# Reading an interface: a minibinder against an AraC/XylS-type domain

The starting design is a helical minibinder of 92 residues that lays its second helix across its target, an HTH araC/xylS-type domain-containing protein from Alphaproteobacteria.

Target sequence: MNSPTSLLPDIEDLMPDVERAQQYIGAHLDDAMTVGDVAAAAGVAHRTLYKHFHDTRGTSPMRYARDCRFAEVREALLQACPQDTVTTIAVQWGFCHLGRFSVEYRRRYGERPSETLRRGCPA

Starting binder sequence: SKRFDLEDILKVPKKIDKKAGKILKGEDPELIEFFLGEIEQGMLKQLQKDGVVSLADFRSIFEAALEAVPKPSESFTERGKRAIREMLELLQ

Predicted structure:
Amino acid sequence: MNSPTSLLPDIEDLMPDVERAQQYIGAHLDDAMTVGDVAAAAGVAHRTLYKHFHDTRGTSPMRYARDCRFAEVREALLQACPQDTVTTIAVQWGFCHLGRFSVEYRRRYGERPSETLRRGCPA
Amino acid sequence: SKRFDLEDILKVPKKIDKKAGKILKGEDPELIEFFLGEIEQGMLKQLQKDGVVSLADFRSIFEAALEAVPKPSESFTERGKRAIREMLELLQ
């Protein structure tokens, strides 16, 4: 009968699949990222990751990623360079459905992304 | 042509979202959000790879997103409750 000795004597291997997923997500917010990519990085099937991530974090892995991307976009809009547009910044952070992006951005932040951009780039 | 570059995807906000929304009317909003997000990421991934998304790529991206839609876990769902009740009936 196999014992779970790998968990007891090797503390370094206690990082859960959710932790690996969270680390992967944080490192790839500026890149295209499907749930398959996240599940592979976590070392589990997507269905397992979804369940574990939801049970431990109260949200899904891809919703977590999207929340993080919105925060990155908002920060980028606030610190925009003159050549930046809402489109270039949104695409940089993994959005291409710009109608949906804009509606959701306004819902989250109370203003349109173009309005945030204007405040970040004084003119 | 049957190939779409980034400008095509961005300029035609038409309406993969709109069509998917009609098809999926009545489904769990969280699962719809996941599905549309997977399509978005798949298109960006394909654009990064080839610079264009073909019609065949669109079909592949949609099928992959459908396959990836998560199902609820089996913790204390109606399925779990039914299994307990069936066990209890066998004790009668």

Along helix 2, the binder's E38, E40 and Q41 form hydrogen bonds with the target's backbone, while its E33, E40 and K45 form salt bridges with target R63, R66 and D37, respectively. Binder L44 and parts of helix 1 rest against the target loop running from G94 to H97. Farther along the binder, P70 and K71, in the loop after helix 3, touch target Y50 and R47.

Every structure and binding outcome here comes from computation, not from experiment. Each variant is made from the best design so far, called the baseline, and is compared with it. Changes always refer to binder residues.

## 1. E40K

Q: Binder E40, in helix 2, forms a salt bridge with target R66, touches F95 and H97, and hydrogen-bonds to the backbone of C96 and H97. Suppose E40K were present. Would predicted binding be poorer?

A: Yes, far poorer. The variant has no reliable modelled placement on the target. Lysine probably brings a positive charge up against target R66, and it cannot accept hydrogen bonds as glutamate does.

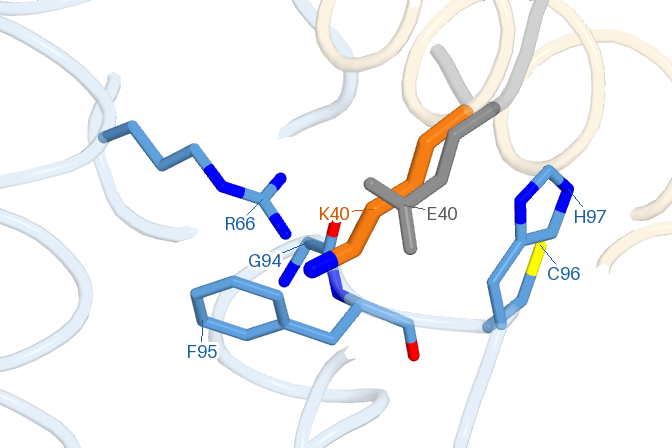
E40K beside target R66, C96 and H97, with the old side chain gray, the new one orange and the target's residues blue. The close-ups each come from a single predicted structure, whose polar contacts are dashed; the text counts only contacts that most of the models share.

## 2. P70E

Q: Binder P70 sits in the loop after helix 3, resting against target Y50. In which direction does P70E push predicted binding?

A: Steeply downward, and no trustworthy bound arrangement emerges. Proline stiffens a loop and offers a nonpolar ring to an aromatic neighbour. A flexible, charged glutamate plausibly gives up both advantages.

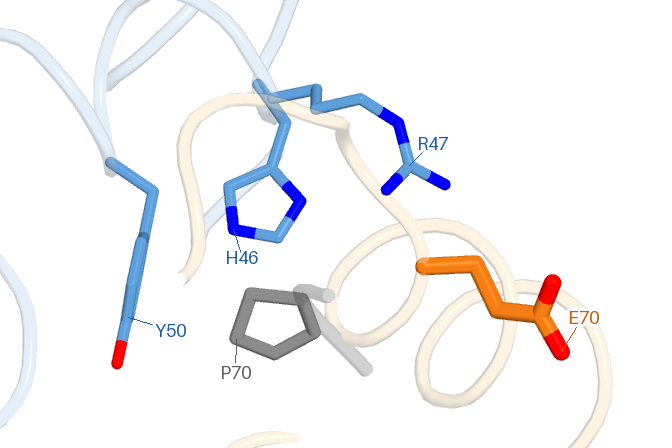
P70E with target H46, R47 and Y50.

## 3. E40L

Q: E40L puts leucine in place of the glutamate that pairs with target R66 and the backbone of C96 and H97. How does this variant compare with the baseline?

A: It is predicted to bind much more weakly, and its position on the target is uncertain. Leucine might seem a good neighbour for target F95, but nonpolar bulk apparently cannot replace the salt bridge and hydrogen bonds.

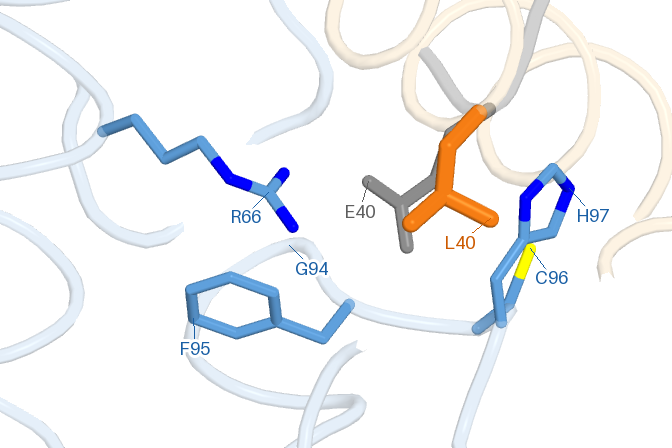
E40L near target R66, F95, C96 and H97.

## 4. E40A

Q: E40A trims the same glutamate, which reaches target R66 and the loop around C96, to a methyl group. Is this variant an improvement over the baseline?

A: No, the prediction is a large step backward, with no dependable complex to inspect. Alanine adds neither bulk nor charge and suits a helix, which suggests that simply losing glutamate's interactions is costly.

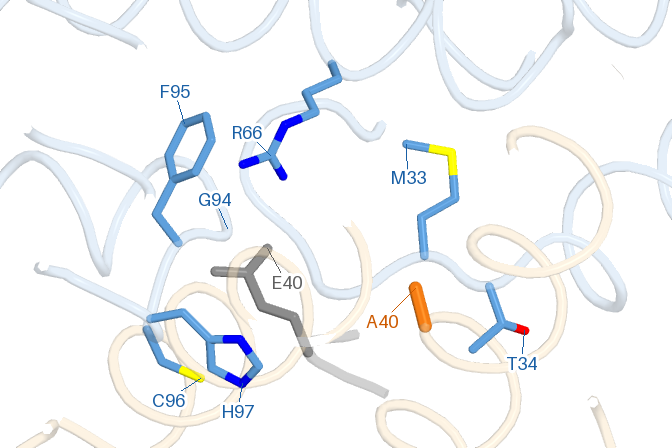
E40A with target M33, T34, R66 and the loop from G94 to H97.

## 5. K45F

Q: Binder K45, in helix 2, lies against target A32 and forms a salt bridge with D37. Is predicted binding better after K45F, or not?

A: Not. It's worse. Phenylalanine only grazes target A32, and the salt bridge is gone. Binder Q48 also loses its hydrogen bond to target D31, although binder P13 and E40 gain contacts with target H97 and C96, respectively. The likely problem is that an aromatic ring leaves target D37 without a polar partner.

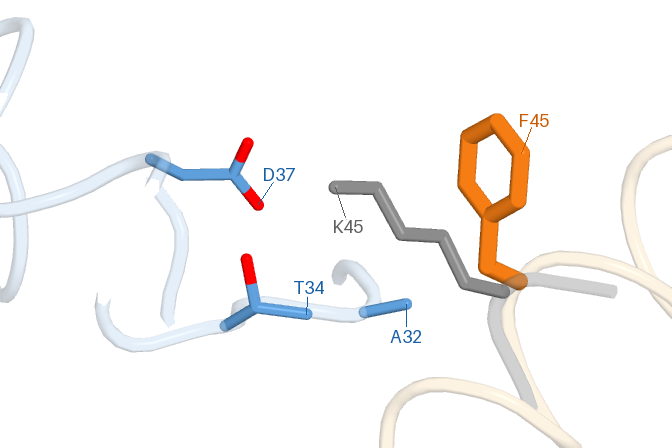
K45F beside target A32, T34 and D37.

## 6. E40G

Q: Suppose E40G removed the side chain that links helix 2 to target R66, C96 and H97. Would the design become a poorer binder?

A: Yes, a much poorer one is predicted, and it finds no convincing position on the target. Glycine forfeits the carboxylate's interactions and may also loosen the helix. The starting design remains the baseline.

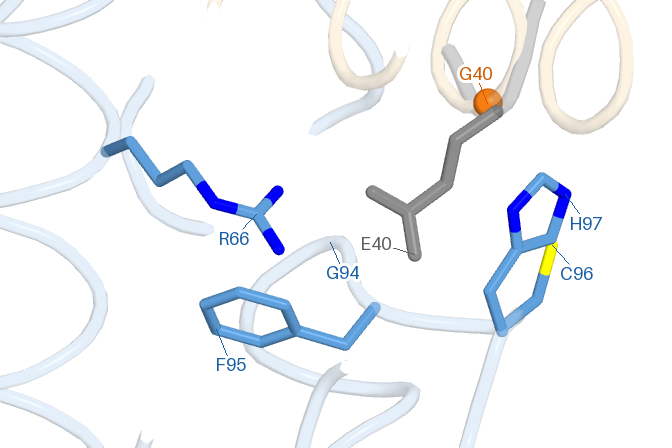
E40G with target R66 and the loop from G94 to H97.

## 7. P13A

Q: Binder P13 lies within helix 1 and has no lasting contact with the target. In which direction does P13A push predicted binding?

A: Upward. Binder A13 now nestles against target C96 and H97. Elsewhere, binder I16 touches target H97, the backbone of binder L36 hydrogen-bonds to that histidine, and binder E40 gains packing against target C96. Proline interrupts a helix's hydrogen bonding, so alanine probably lets helix 1 settle more evenly against the target loop while fitting a small methyl group there. P13A is carried forward in the baseline.

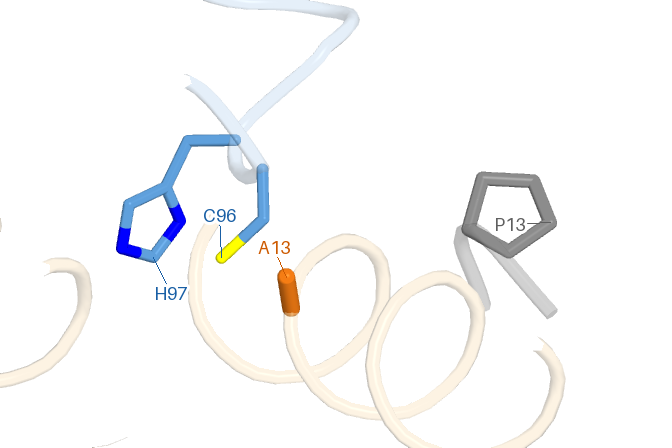
P13A beside target C96 and H97.

## 8. E40L

Q: With A13 in place, binder E40 touches target F95, C96 and H97, keeping its hydrogen bonds to that loop and its salt bridge with R66. How does an E40L variant compare with this baseline?

A: It is expected to bind far more weakly and again cannot be placed with confidence. The added contacts from helix 1 do not seem to make the carboxylate dispensable.

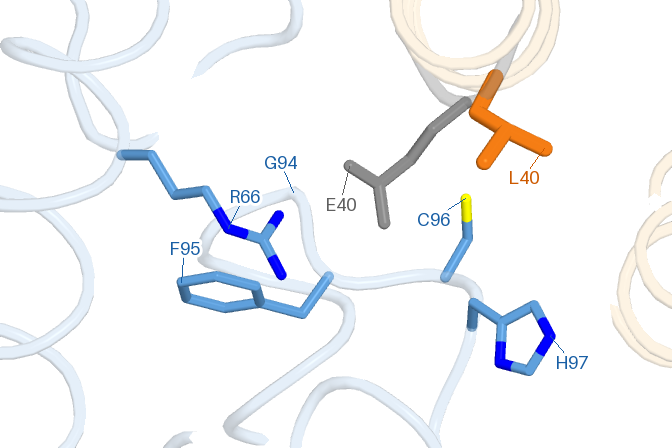
E40L with target R66, G94, F95, C96 and H97.

## 9. E40D

Q: E40D keeps the negative charge that faces target R66 and the backbone of C96 and H97, but shortens the side chain by one carbon. Is this an improvement over the baseline?

A: No, computed binding takes a large step backward, and the bound geometry is unresolved. Charge alone appears insufficient. Glutamate's length is probably needed to reach the arginine and the loop backbone together.

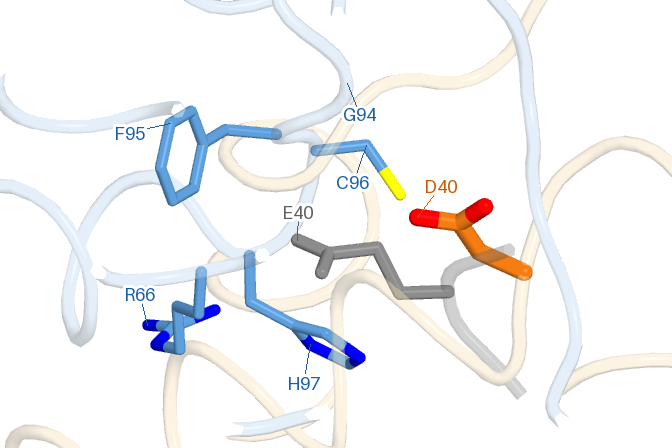
E40D near target R66, C96 and H97.

## 10. K45E

Q: Binder K45 still touches target A32 and pairs with D37. Is predicted binding better after the charge reversal K45E, or not?

A: Not. It's far worse, and no reliable docking remains. Glutamate would replace attraction to target D37 with repulsion, on a stretch of the target that also carries the acidic D30 and D31. That is the likely cost.

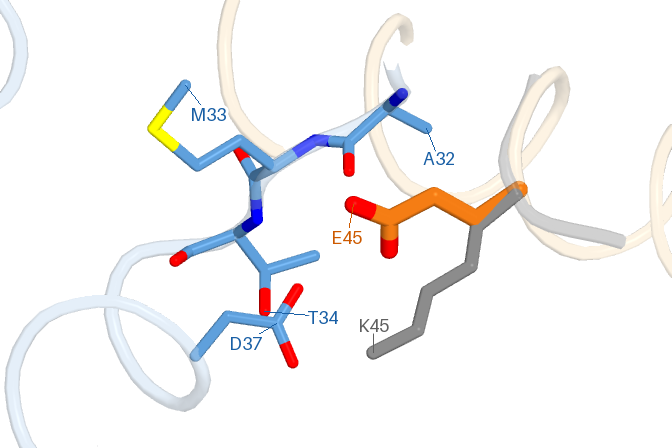
K45E with target A32, M33, T34 and D37.

## 11. P70D

Q: Suppose P70D put aspartate in place of the loop proline that leans on target Y50. Would predicted binding be poorer?

A: Yes, by a wide margin, and the modelled complex is too uncertain to read. Neither acidic replacement seems to profit from the nearby target R47. Losing proline's shape could explain both results, but so could adding a negative charge, and these variants do not separate the two.

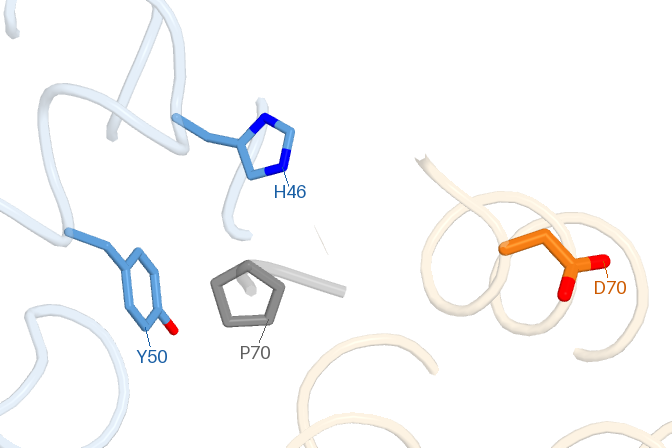
P70D beside target H46 and Y50.

## 12. E38N

Q: Binder E38, in helix 2, touches target T34 and V35 and hydrogen-bonds to the backbone of V35. In which direction does E38N push predicted binding?

A: Nowhere; it stays about level. Asparagine keeps the hydrogen bond and packing at target V35, though not the contact with T34. Other contacts shift both ways: binder D17 gains a salt bridge with target R100, while binder I16 and L36 let go of target H97. A neutral hydrogen-bonding group seems sufficient here. The baseline keeps E38.

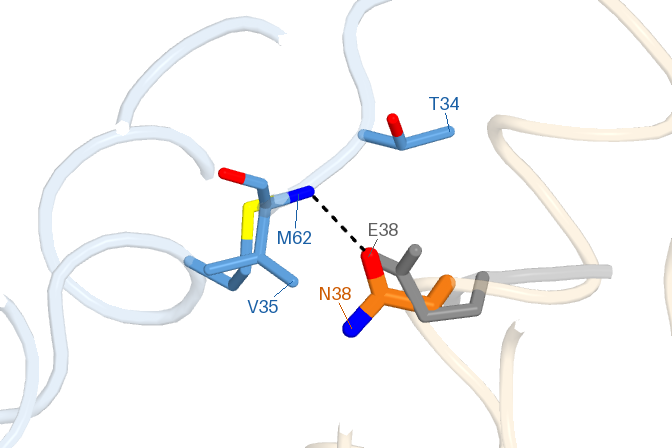
E38N with target T34, V35 and M62.

## 13. Q48V

Q: In the current baseline, binder Q48, late in helix 2, only brushes target D30, D31 and A32. How does the Q48V variant bind by comparison?

A: Far more weakly, according to the prediction, and with no well-defined placement. Glutamine's faint contacts do not explain so large a drop. Valine branches close to the backbone and may disturb the helix or fit awkwardly beside this acidic target loop.

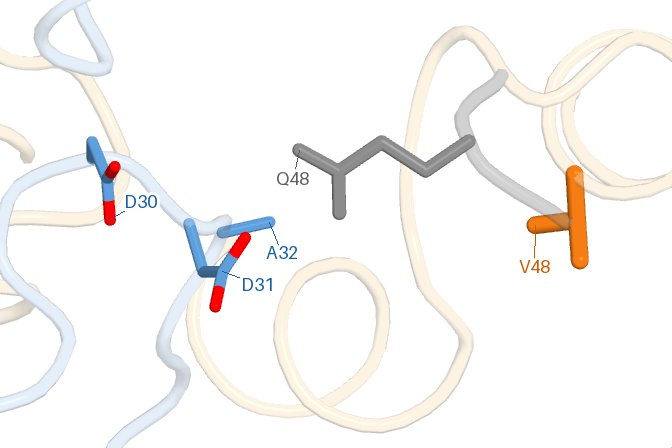
Q48V beside target D30, D31 and A32.

## 14. L36P

Q: Binder L36, within helix 2, lies against target R100, and its backbone hydrogen-bonds to target H97. Is the L36P variant an improvement over the baseline?

A: No, it is a major predicted setback, with no credible bound position. Proline probably kinks the helix that presents binder E40 and Q41. The hydrogen bond is a less likely explanation, since the E38N variant loses it with little net effect.

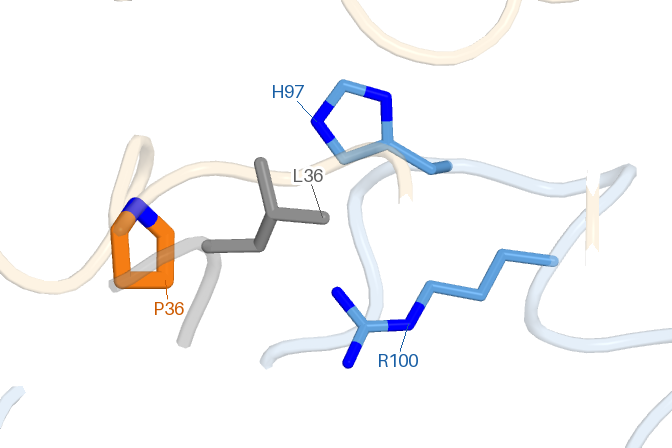
L36P with target H97 and R100.

## 15. Q41F

Q: Binder Q41, in helix 2, hydrogen-bonds to the backbone of target M33 and G94 and touches M33 and T34. Is predicted binding better after Q41F, or not?

A: Not. It's much worse, even though phenylalanine finds contacts with target A32, M33 and R69. Elsewhere, binder D17 gains a salt bridge with target R100, while binder D17 and L36 lose hydrogen bonds to target H97. Glutamine's amide links separate target loops through their backbones, and aromatic packing apparently cannot stand in for that.

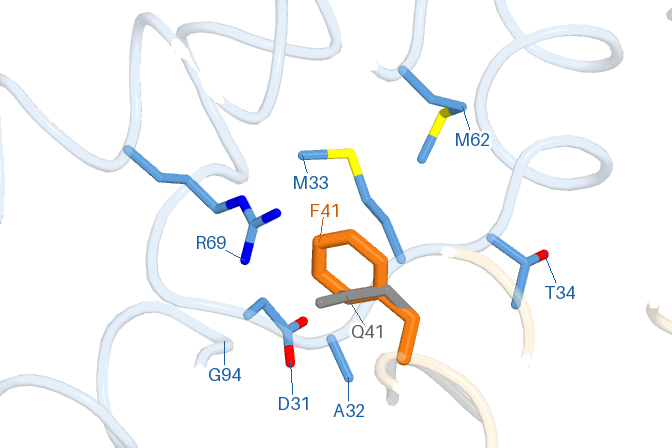
Q41F among target A32, M33, T34, R69 and G94.

## 16. K45R

Q: Suppose K45R put arginine where lysine touches target A32 and pairs with D37. Would the design become a poorer binder?

A: No, it is predicted to be about as good as before. Arginine preserves both the packing and the salt bridge, so it probably does the same job as lysine. The change is not carried forward.

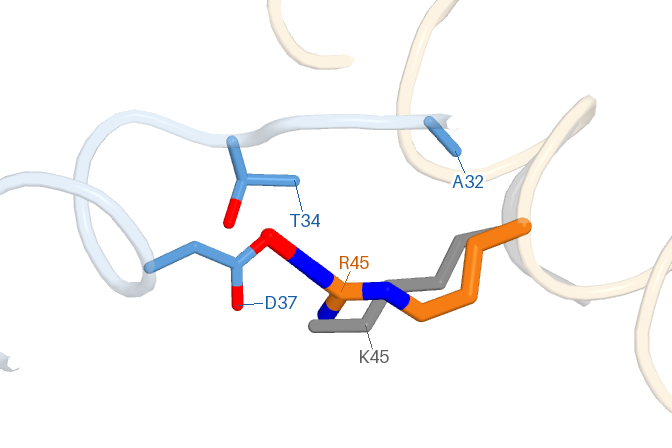
K45R beside target A32, T34 and D37.

## 17. Q48A

Q: Q48A shortens the helix 2 glutamine that skims target D30, D31 and A32. In which direction does it push predicted binding?

A: Neither way to speak of. Alanine makes no persistent contact with the target, so glutamine's contacts appear dispensable here. This suggests that the trouble with Q48V comes from valine itself, perhaps its branched shape or weaker preference for helices. The baseline retains Q48.

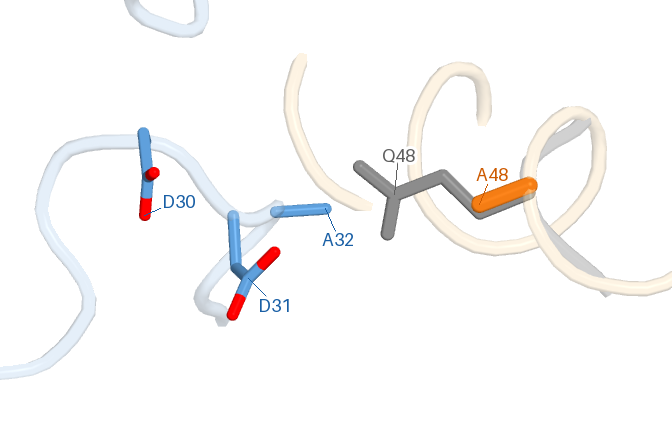
Q48A with target D30, D31 and A32.

## 18. K45Q

Q: K45Q swaps the lysine that meets target A32 and D37 for a neutral amide. How does this variant bind compared with the baseline?

A: Its modelled binding is about the same. Glutamine still touches target A32 and replaces the salt bridge with a hydrogen bond to D37. Taken with the arginine, phenylalanine and glutamate variants, this suggests that the position needs a hydrogen-bond donor, with positive charge optional. K45 stays in the baseline.

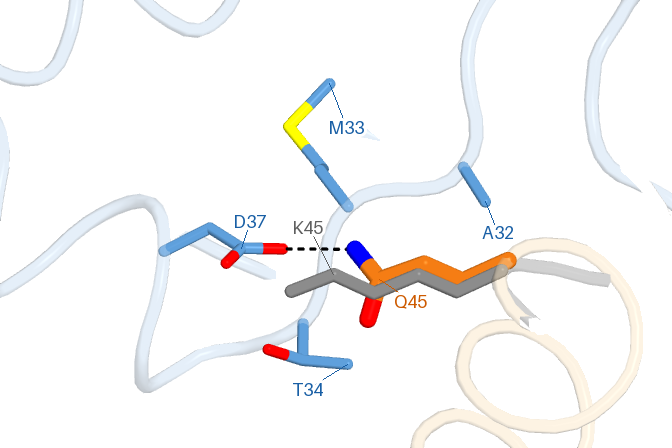
K45Q near target A32, M33, T34 and D37.

## 19. K71F

Q: Binder K71, in the loop after helix 3, touches target R47 in the starting design but has no stable contact in the current baseline. Is the K71F variant an improvement?

A: Yes, a predicted improvement. Phenylalanine settles against target R47 and Y50. Binder I9 and K14 gain contacts with target C96 and H97, respectively, and binder D17 forms a salt bridge with target R100. Meanwhile target H97 loses its packing with binder I16 and E40 and its hydrogen bond to binder L36. An aromatic ring plausibly suits the flat faces of arginine and tyrosine, and removing lysine may also ease repulsion from target R47. K71F joins the baseline.

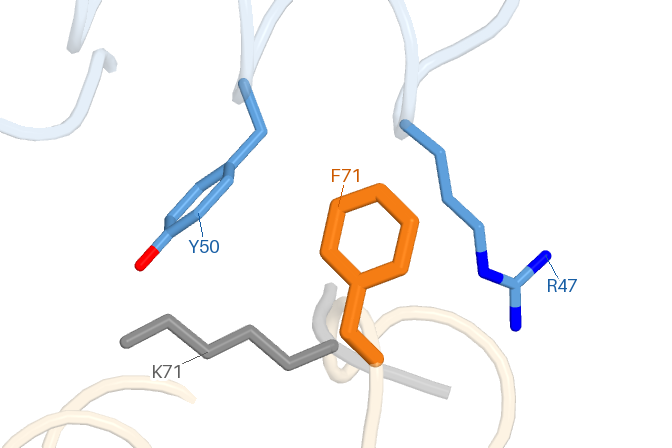
K71F beside target R47 and Y50.

## The resulting design

The best design overall carries P13A and K71F. It is predicted to bind far better than the starting design, and its interface is modelled with confidence.

Final binder sequence: SKRFDLEDILKVAKKIDKKAGKILKGEDPELIEFFLGEIEQGMLKQLQKDGVVSLADFRSIFEAALEAVPFPSESFTERGKRAIREMLELLQ

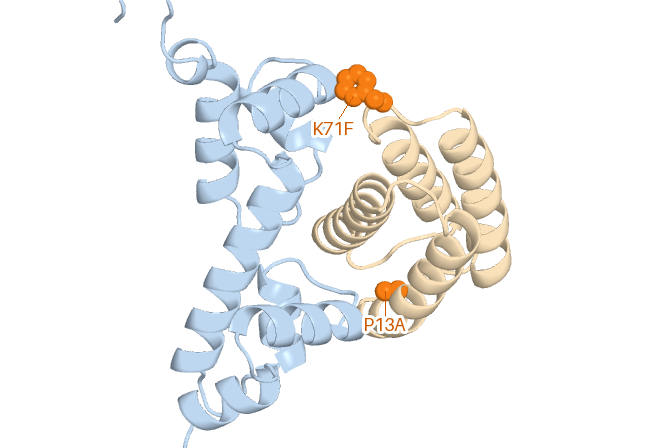
The whole final complex, with the target pale blue, the binder pale orange and the side chains changed by P13A and K71F as orange spheres.

## What this target wants from a binder

The predictions favor an unbroken helix 2 with precisely placed polar side chains. Binder position 40 calls for glutamate, which reaches target R66 and the backbone of C96 and H97; every replacement tried, even aspartate, fares far worse. Position 41 favors glutamine over phenylalanine, probably because it links the backbones of target M33 and G94. Position 45 needs a donor for target D37, and lysine, arginine and glutamine serve about equally. There is also some freedom at binder position 38, which accepts asparagine, and at 48, which accepts alanine.

Around that helix, the predictions favor nonpolar packing: a small, helix-friendly alanine at binder position 13 against target C96 and H97, proline at 70 against target Y50, and phenylalanine at 71 against target R47 and Y50. Binder L10, F34 and L44 also pack in the final interface, though no variant tests them.

The computed outcomes argue against proline at the binder's helical positions 13 and 36, acidic side chains at 45 and 70, and valine at 48. They also discourage phenylalanine at 41 and 45, where it displaces a side chain that already has a polar partner on the target.